The target is an antitoxin Xre/MbcA/ParS-like toxin-binding domain-containing protein from Bradyrhizobium.

Target sequence: MTRNEYVRHSKEHALSLLKAGRAHEAVAWMMTNMRVSPSFRIPREIHAIGICAAAANDAAGVRAYIEGFV

Starting antibody Fv, numbered sequentially along each chain: VH: EVQLVESGGGLVQPGGSLRLSCAASGYTSSVAEMHWVRQAPGKGLEWIGGIGIQNGGTIFSPKFKGRFTISADTSKNTAYLQMNSLRAEDTAVYYCAREELFTFEEYWGQGTLVTVSS VL: DIQMTQSPSSLSASVGDRVTITCRASSSNKYLSPHWYQQKPGKAPKLLIYSYNKLASGVPSRFSGSRSGTDFTLTISSLQPEDFATYYCQQDYGLDTFGQGTKVEIK

Here is the predicted structure of the unmutated complex.
Amino acid sequence: MTRNEYVRHSKEHALSLLKAGRAHEAVAWMMTNMRVSPSFRIPREIHAIGICAAAANDAAGVRAYIEGFV
Amino acid sequence: EVQLVESGGGLVQPGGSLRLSCAASGYTSSVAEMHWVRQAPGKGLEWIGGIGIQNGGTIFSPKFKGRFTISADTSKNTAYLQMNSLRAEDTAVYYCAREELFTFEEYWGQGTLVTVSS
Amino acid sequence: DIQMTQSPSSLSASVGDRVTITCRASSSNKYLSPHWYQQKPGKAPKLLIYSYNKLASGVPSRFSGSRSGTDFTLTISSLQPEDFATYYCQQDYGLDTFGQGTKVEIK
């Protein structure tokens, strides 16, 4: 699986969790996949944005966090 | 408080295999990483690799890829390091570390000694 | 992957001295945010500084971290007897790597 496919699949699942109202789980899924990916890790400062949005019940903020990965 | 206990260290012949365990106790979450780090006598820290508890994904230092594998059993809250084709230079204390990703808390075990010698 | 070159490899200092230890990254990346660890003999490493300048829980304020370009610095403002240890930097952007360590000995 390429990095682009991995990121796309990770985003698709995270967005499905978000649409189901499971914002905390959506962030957990996205963060975990972007930290322990087949290719390399993404620094934790990037993920703080998603953590804070979920804590505030900010679904639009969580979506922006997820959609921001490339 | 999270506690980590490594086990499975000991004396092994060159060319042999060994499996280390790292059992976590206390409050833990599925949003965590488990890492293996080793330290040869009198030397520095060397990262081996890690596993994401939620997704089972692994990442390795290129030095160890192919000889070492990492797995986890979430039902036992335990991570494993499988080491194959061991050599004298693999003699070290092997630490496990757990990073809780939402809180940035980090926990280390006390290490287990692996000696590869005749 | 990014290599961290740590200097010095060892130093001796007196209680009360200001001590600095540097890690240099092999390439420039604005997202580099290395961590700093303290390790005492026979013990596991202990996190001191995360994200290059944030103090870990329970760590005394005499420890601080800073960045200048690709150089990351750990500073101990007034060395205490309990600070005798080996210090490591670690980065985790991409693959994890540790610096080779700096042994601080109390004179």

All structures and binding effects here are predictions from modelled interfaces, not measurements.

## Design 1: light 94

Light Gly94→Val, in CDR-L3, is predicted to impair binding. The glycine makes a backbone-to-backbone hydrogen bond with target Arg41, whereas the valine design has no reliable pose. A β-branched residue may resist the loop conformation this bond needs. The starting antibody remains the baseline.

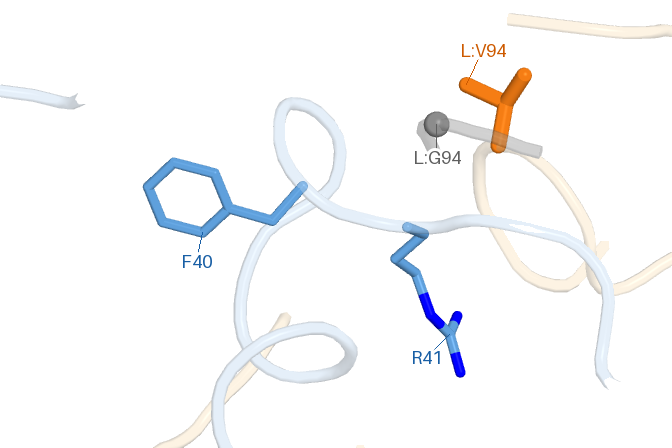
Light Gly94→Val beside target Phe40 and Arg41, with the old residue in gray, the new in orange and the target in blue. Throughout, dashed lines are the polar contacts of just the one model drawn; the description keeps to bonds found in a majority of the models.

## Design 2: heavy 59

Heavy Ile59→Asp, in CDR-H2, is computed to be unfavorable and is dropped. Isoleucine rests against target Arg41; with aspartate, the binding mode becomes uncertain. An acid looks a natural partner for arginine, but the nonpolar contact probably matters more here.

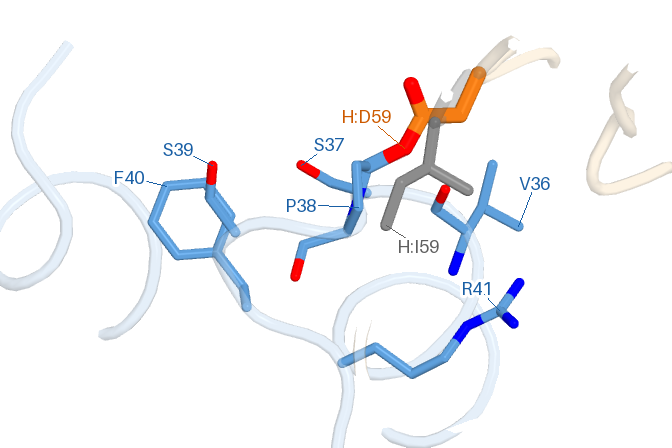
Heavy Ile59→Asp with the target loop from Val36 to Arg41.

## Design 3: light 94

With light Gly94→Asn, predicted affinity is higher, and this becomes the baseline. The backbone bond to target Arg41 survives. Elsewhere, heavy Asn55 bonds to the target Val36 backbone, heavy Glu99 pairs with target Arg44, and heavy Phe104 meets target Ile51, although light Asp92 loses its salt bridge to target Arg41. Asparagine readily adopts backbone angles otherwise typical of glycine, which could explain why it fits where valine does not.

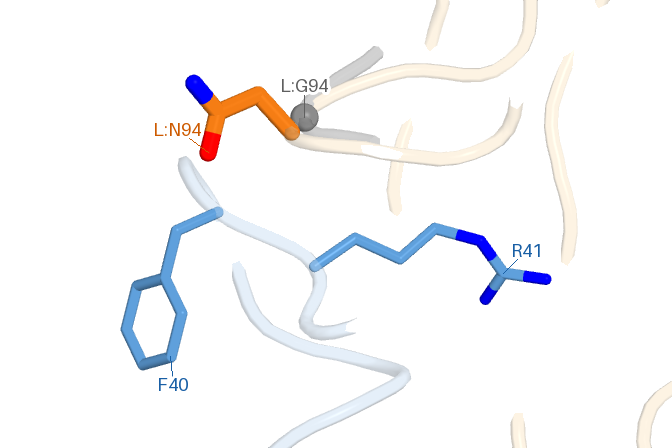
Light Gly94→Asn beside target Phe40 and Arg41.

## Design 4: heavy 102

Heavy Phe102→Asn, in CDR-H3, is expected to reduce affinity sharply. The ring covers a largely nonpolar helical patch formed by target His24, Val27, Ala28, Met31 and Ile51. With a small polar amide there, no convincing complex emerges, suggesting that phenylalanine is a hydrophobic anchor. It stays.

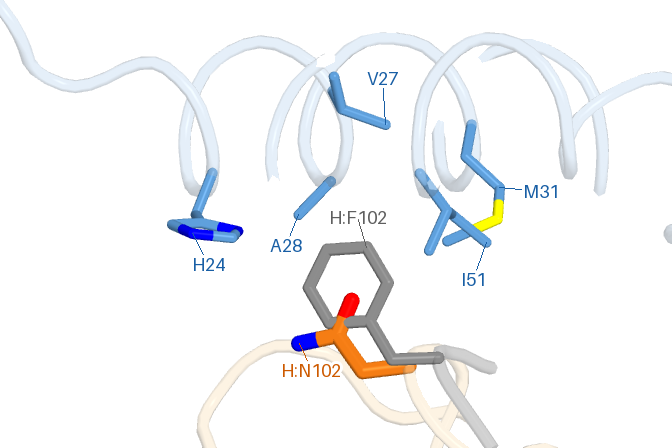
Heavy Phe102→Asn among target His24, Val27, Ala28, Met31 and Ile51.

## Design 5: heavy 99

Heavy Glu99→Gly is predicted to be very harmful and is discarded. This CDR-H3 glutamate forms salt bridges with target Arg35 and Arg44, and the glycine design cannot be placed with confidence. Losing the countercharge is the likely cause, perhaps compounded by a floppier loop.

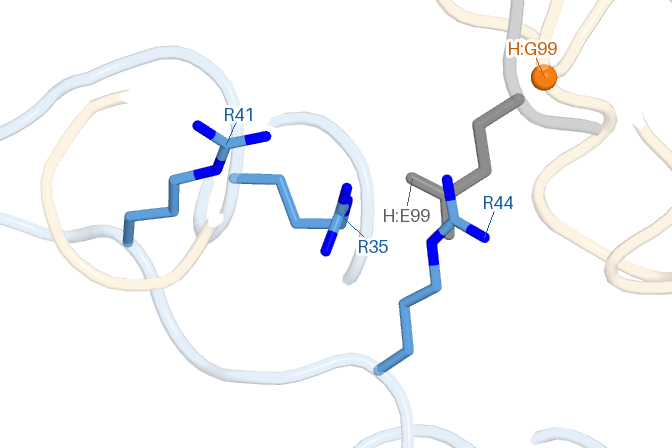
Heavy Glu99→Gly with target Arg35, Arg41 and Arg44.

## Design 6: heavy 51

Heavy Ile51→His, in CDR-H2, is predicted to be harmless. Either residue only grazes target Val36. Heavy Glu99 and light Asp92 pick up contacts with target Arg44, but without a net benefit, so the baseline stands.

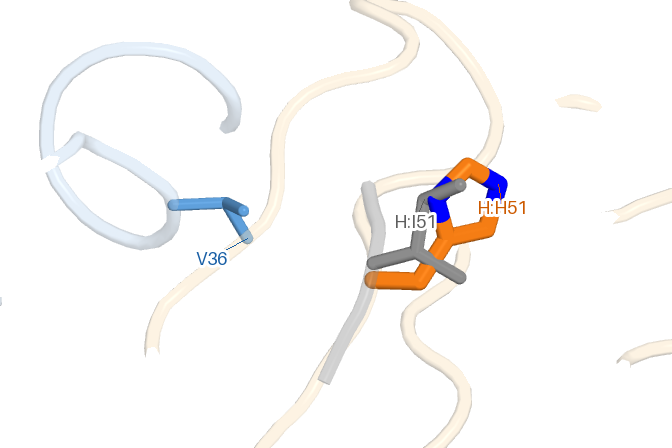
Heavy Ile51→His near target Val36.

## Design 7: heavy 58

Predicted affinity is much lower with heavy Thr58→Leu, so threonine is retained. It sits in CDR-H2, brushing target Val36, Ser37 and Pro38, of which leucine brushes only Val36. Farther off, heavy His35 loses a hydrogen bond to target Arg41 and light His35 leaves target Arg44, while other contacts form. The interface may shift, but the local contacts do not explain so large a penalty.

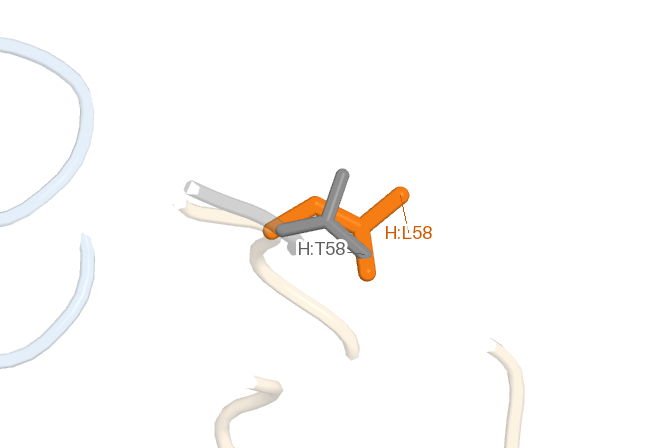
Heavy Thr58→Leu, with the old binder overlaid on the new pose and no target residue near enough to draw.

## Design 8: heavy 57

Heavy Gly57→Asn is predicted to improve binding and joins the baseline. Glycine hardly reaches target Val36, whereas asparagine lies against it and hydrogen-bonds to both its backbone and target Tyr6. Nearby in CDR-H2, heavy Asn55 gains a bond to the target Thr32 backbone, and heavy Ile59 meets target Phe40. The short amide seems to fill a gap where polar partners are available.

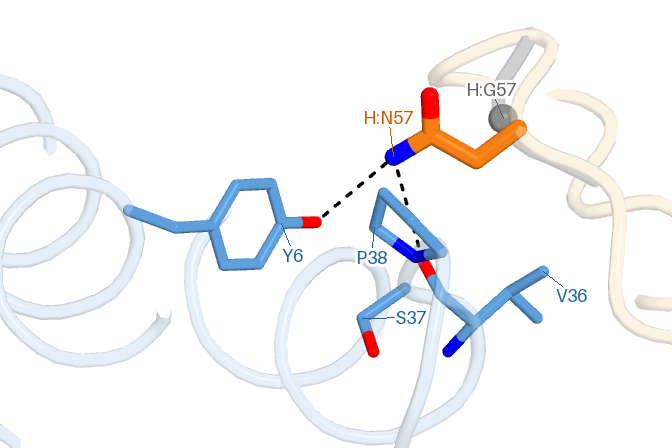
Heavy Gly57→Asn with target Tyr6, Val36, Ser37 and Pro38.

## Design 9: light 33

Light Ser33→Asn, in CDR-L1, is computed to be neutral and is not kept. Both side chains touch and hydrogen-bond to target Glu45, so either small donor appears adequate. Contacts gained elsewhere make no evident difference.

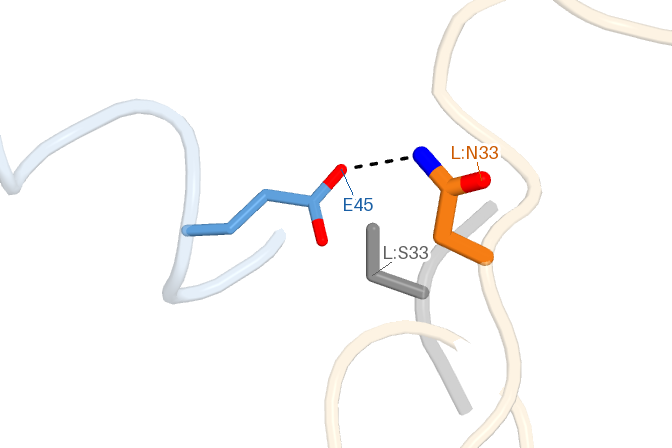
Light Ser33→Asn beside target Glu45.

## Design 10: heavy 33

Heavy Glu33→Val, in CDR-H1, is expected to reduce affinity. Glutamate lies against target Arg35 and Val36 and forms salt bridges with target Arg35 and Arg41; valine keeps only the Val36 contact. Heavy Gln54 and Asn57 also lose hydrogen bonds. Heavy Glu99 now pairs with target Arg41, but this and some added packing apparently cannot replace the missing acid. The baseline keeps glutamate.

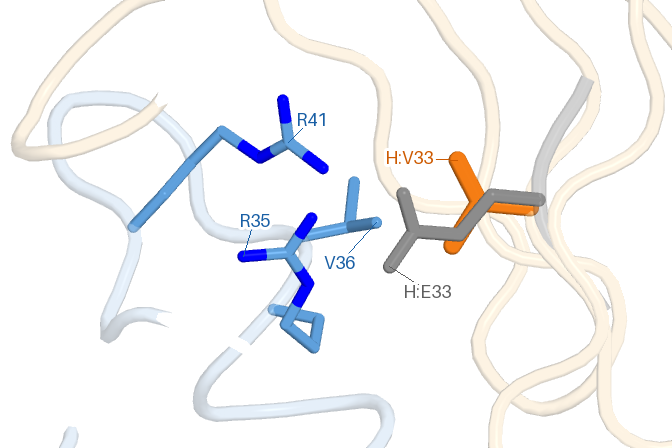
Heavy Glu33→Val with target Arg35, Val36 and Arg41.

## Design 11: heavy 54

Heavy Gln54→Leu, in CDR-H2, is computed to be favorable and is carried forward. Glutamine touches and hydrogen-bonds to target Thr32. Leucine gives up the bond but spreads across target Ala28, Trp29 and Thr32. Burying this helix face under a nonpolar side chain is probably worth more than the polar interaction.

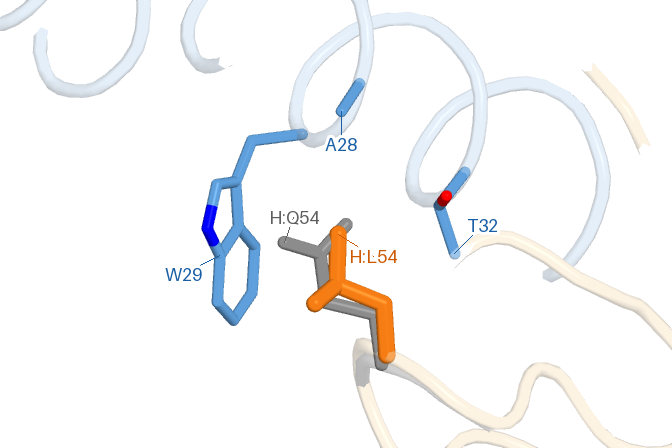
Heavy Gln54→Leu against target Ala28, Trp29 and Thr32.

## Design 12: heavy 52

Heavy Gly52→Ile is predicted to impair binding severely and is rejected. This CDR-H2 glycine is just within reach of target Thr32 and Val36, and the isoleucine design yields no dependable pose. There may simply be no room for a bulky side chain.

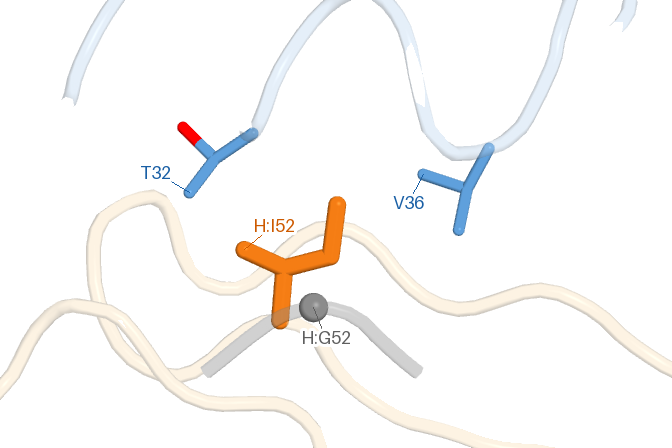
Heavy Gly52→Ile near target Thr32 and Val36.

## Design 13: heavy 54

With heavy Leu54→His, predicted affinity is far lower, and leucine stays. Histidine preserves the contacts with target Ala28, Trp29 and Thr32 and even hydrogen-bonds to the tryptophan, so contacts alone do not explain the drop. Taken with glutamine, it suggests that a hydrogen bond does not repay the cost of burying a polar group here.

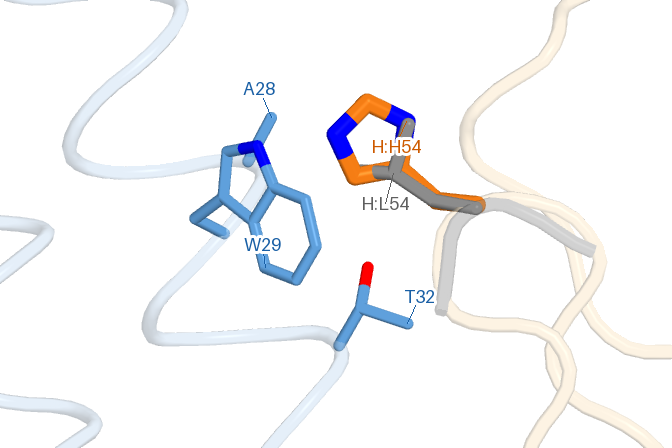
Heavy Leu54→His against target Ala28, Trp29 and Thr32.

## Design 14: light 52

Light Tyr52→Phe, in CDR-L2, leaves predicted affinity about the same. Neither ring engages the target consistently, so the hydroxyl seems dispensable. Light His35 gains a hydrogen bond to target Arg44, but the baseline is unchanged.

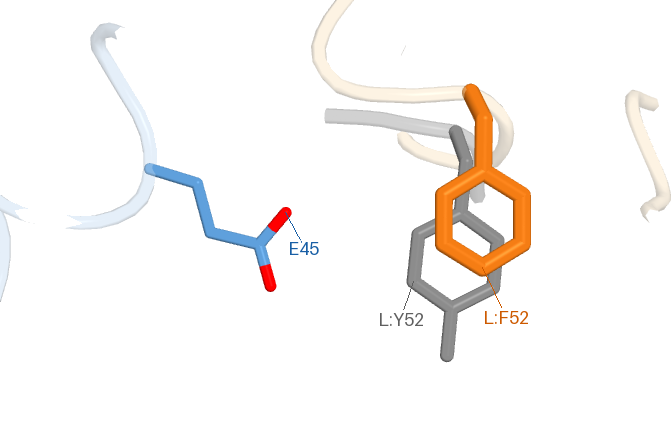
Light Tyr52→Phe with target Glu45.

## Design 15: heavy 59

Heavy Ile59→Tyr is computed to be strongly unfavorable and is set aside. Isoleucine contacts target Phe40 and Arg41; tyrosine trades Phe40 for target Val36 and adds a hydrogen bond to the arginine. Despite some gains elsewhere, heavy Asn55 loses its bonds to the target backbone at Thr32 and Val36, and heavy Phe102 loses target His24. The larger ring may unseat the surrounding interface. Together with the aspartate result, this points to a medium-sized nonpolar residue.

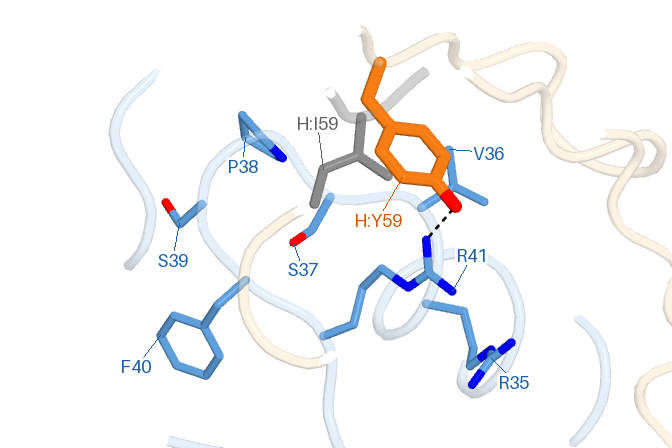
Heavy Ile59→Tyr with the target stretch from Arg35 to Arg41.

## Design 16: heavy 106

Heavy Glu106→Tyr, in CDR-H3, is predicted to be harmless, though it is not adopted. The salt bridge to target Arg44 disappears, and tyrosine finds no lasting partner. That bridge may be redundant because heavy Glu99 already pairs with the same arginine.

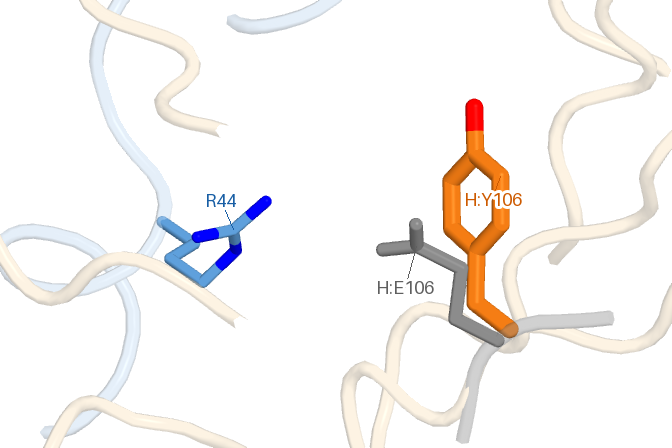
Heavy Glu106→Tyr near target Arg44.

## Design 17: light 50

The framework mutation light Tyr50→Phe is expected to have little effect on affinity. Both rings merely skim target Arg44, so the hydroxyl probably contributes little. The baseline keeps tyrosine.

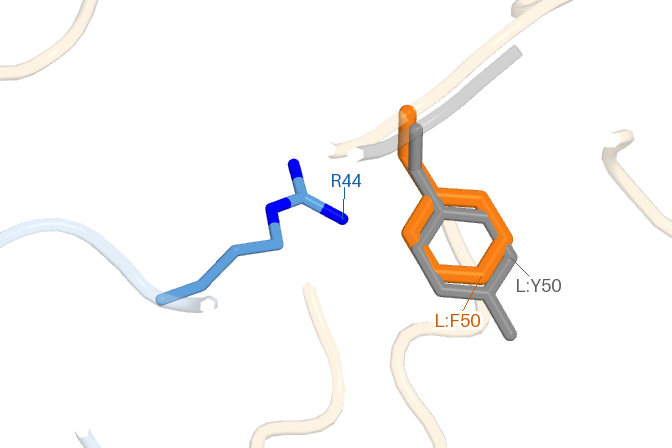
Light Tyr50→Phe near target Arg44.

## Design 18: light 31

Light Tyr31→Lys, in CDR-L1, is computed to be neutral and is not retained. Tyrosine leans on target Ile46, while lysine makes only glancing contact with target Pro43. The aromatic contact appears to be a minor one.

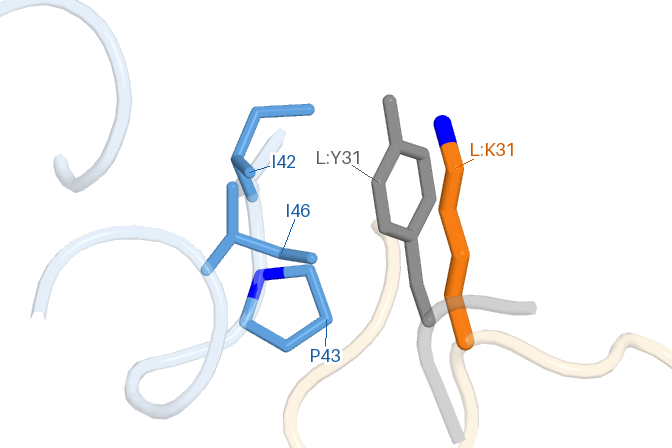
Light Tyr31→Lys with target Ile42, Pro43 and Ile46.

## The final design and what the predictions favor

The best overall is design 11, which combines light Gly94→Asn, heavy Gly57→Asn and heavy Gln54→Leu. Its predicted affinity is much higher than the starting antibody's, and its interface is modelled with confidence.

Final sequence: VH: EVQLVESGGGLVQPGGSLRLSCAASGYTSSVAEMHWVRQAPGKGLEWIGGIGILNGNTIFSPKFKGRFTISADTSKNTAYLQMNSLRAEDTAVYYCAREELFTFEEYWGQGTLVTVSS VL: DIQMTQSPSSLSASVGDRVTITCRASSSNKYLSPHWYQQKPGKAPKLLIYSYNKLASGVPSRFSGSRSGTDFTLTISSLQPEDFATYYCQQDYNLDTFGQGTKVEIK

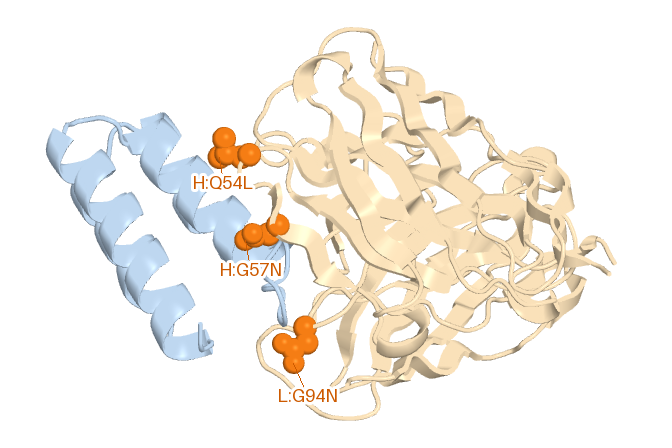
The whole final complex, with the target pale blue, the binder pale orange and the side chains that differ from the start as orange spheres.

The predictions favor a binder that meets target Arg35, Arg41 and Arg44 with acids and covers the neighboring helical surface with nonpolar groups. Heavy Glu33 and Glu99 are the important acids among those tested, while heavy Glu106 is replaceable; light Asp92 and Asp96 also form salt bridges but are untested. On the helices, the preference is for the aromatic ring of heavy Phe102 and the aliphatic side chain of heavy Leu54.

Along the target loop from Val36 to Arg41, the favored residues are compact: asparagine at heavy 57 and light 94 for hydrogen bonds to the target backbone, and isoleucine at heavy 59 for packing. The predictions argue against removing the central acids, placing polar residues at heavy 54 or 102, adding bulk at heavy 52 or 58, and using aspartate or tyrosine at heavy 59 or valine at light 94.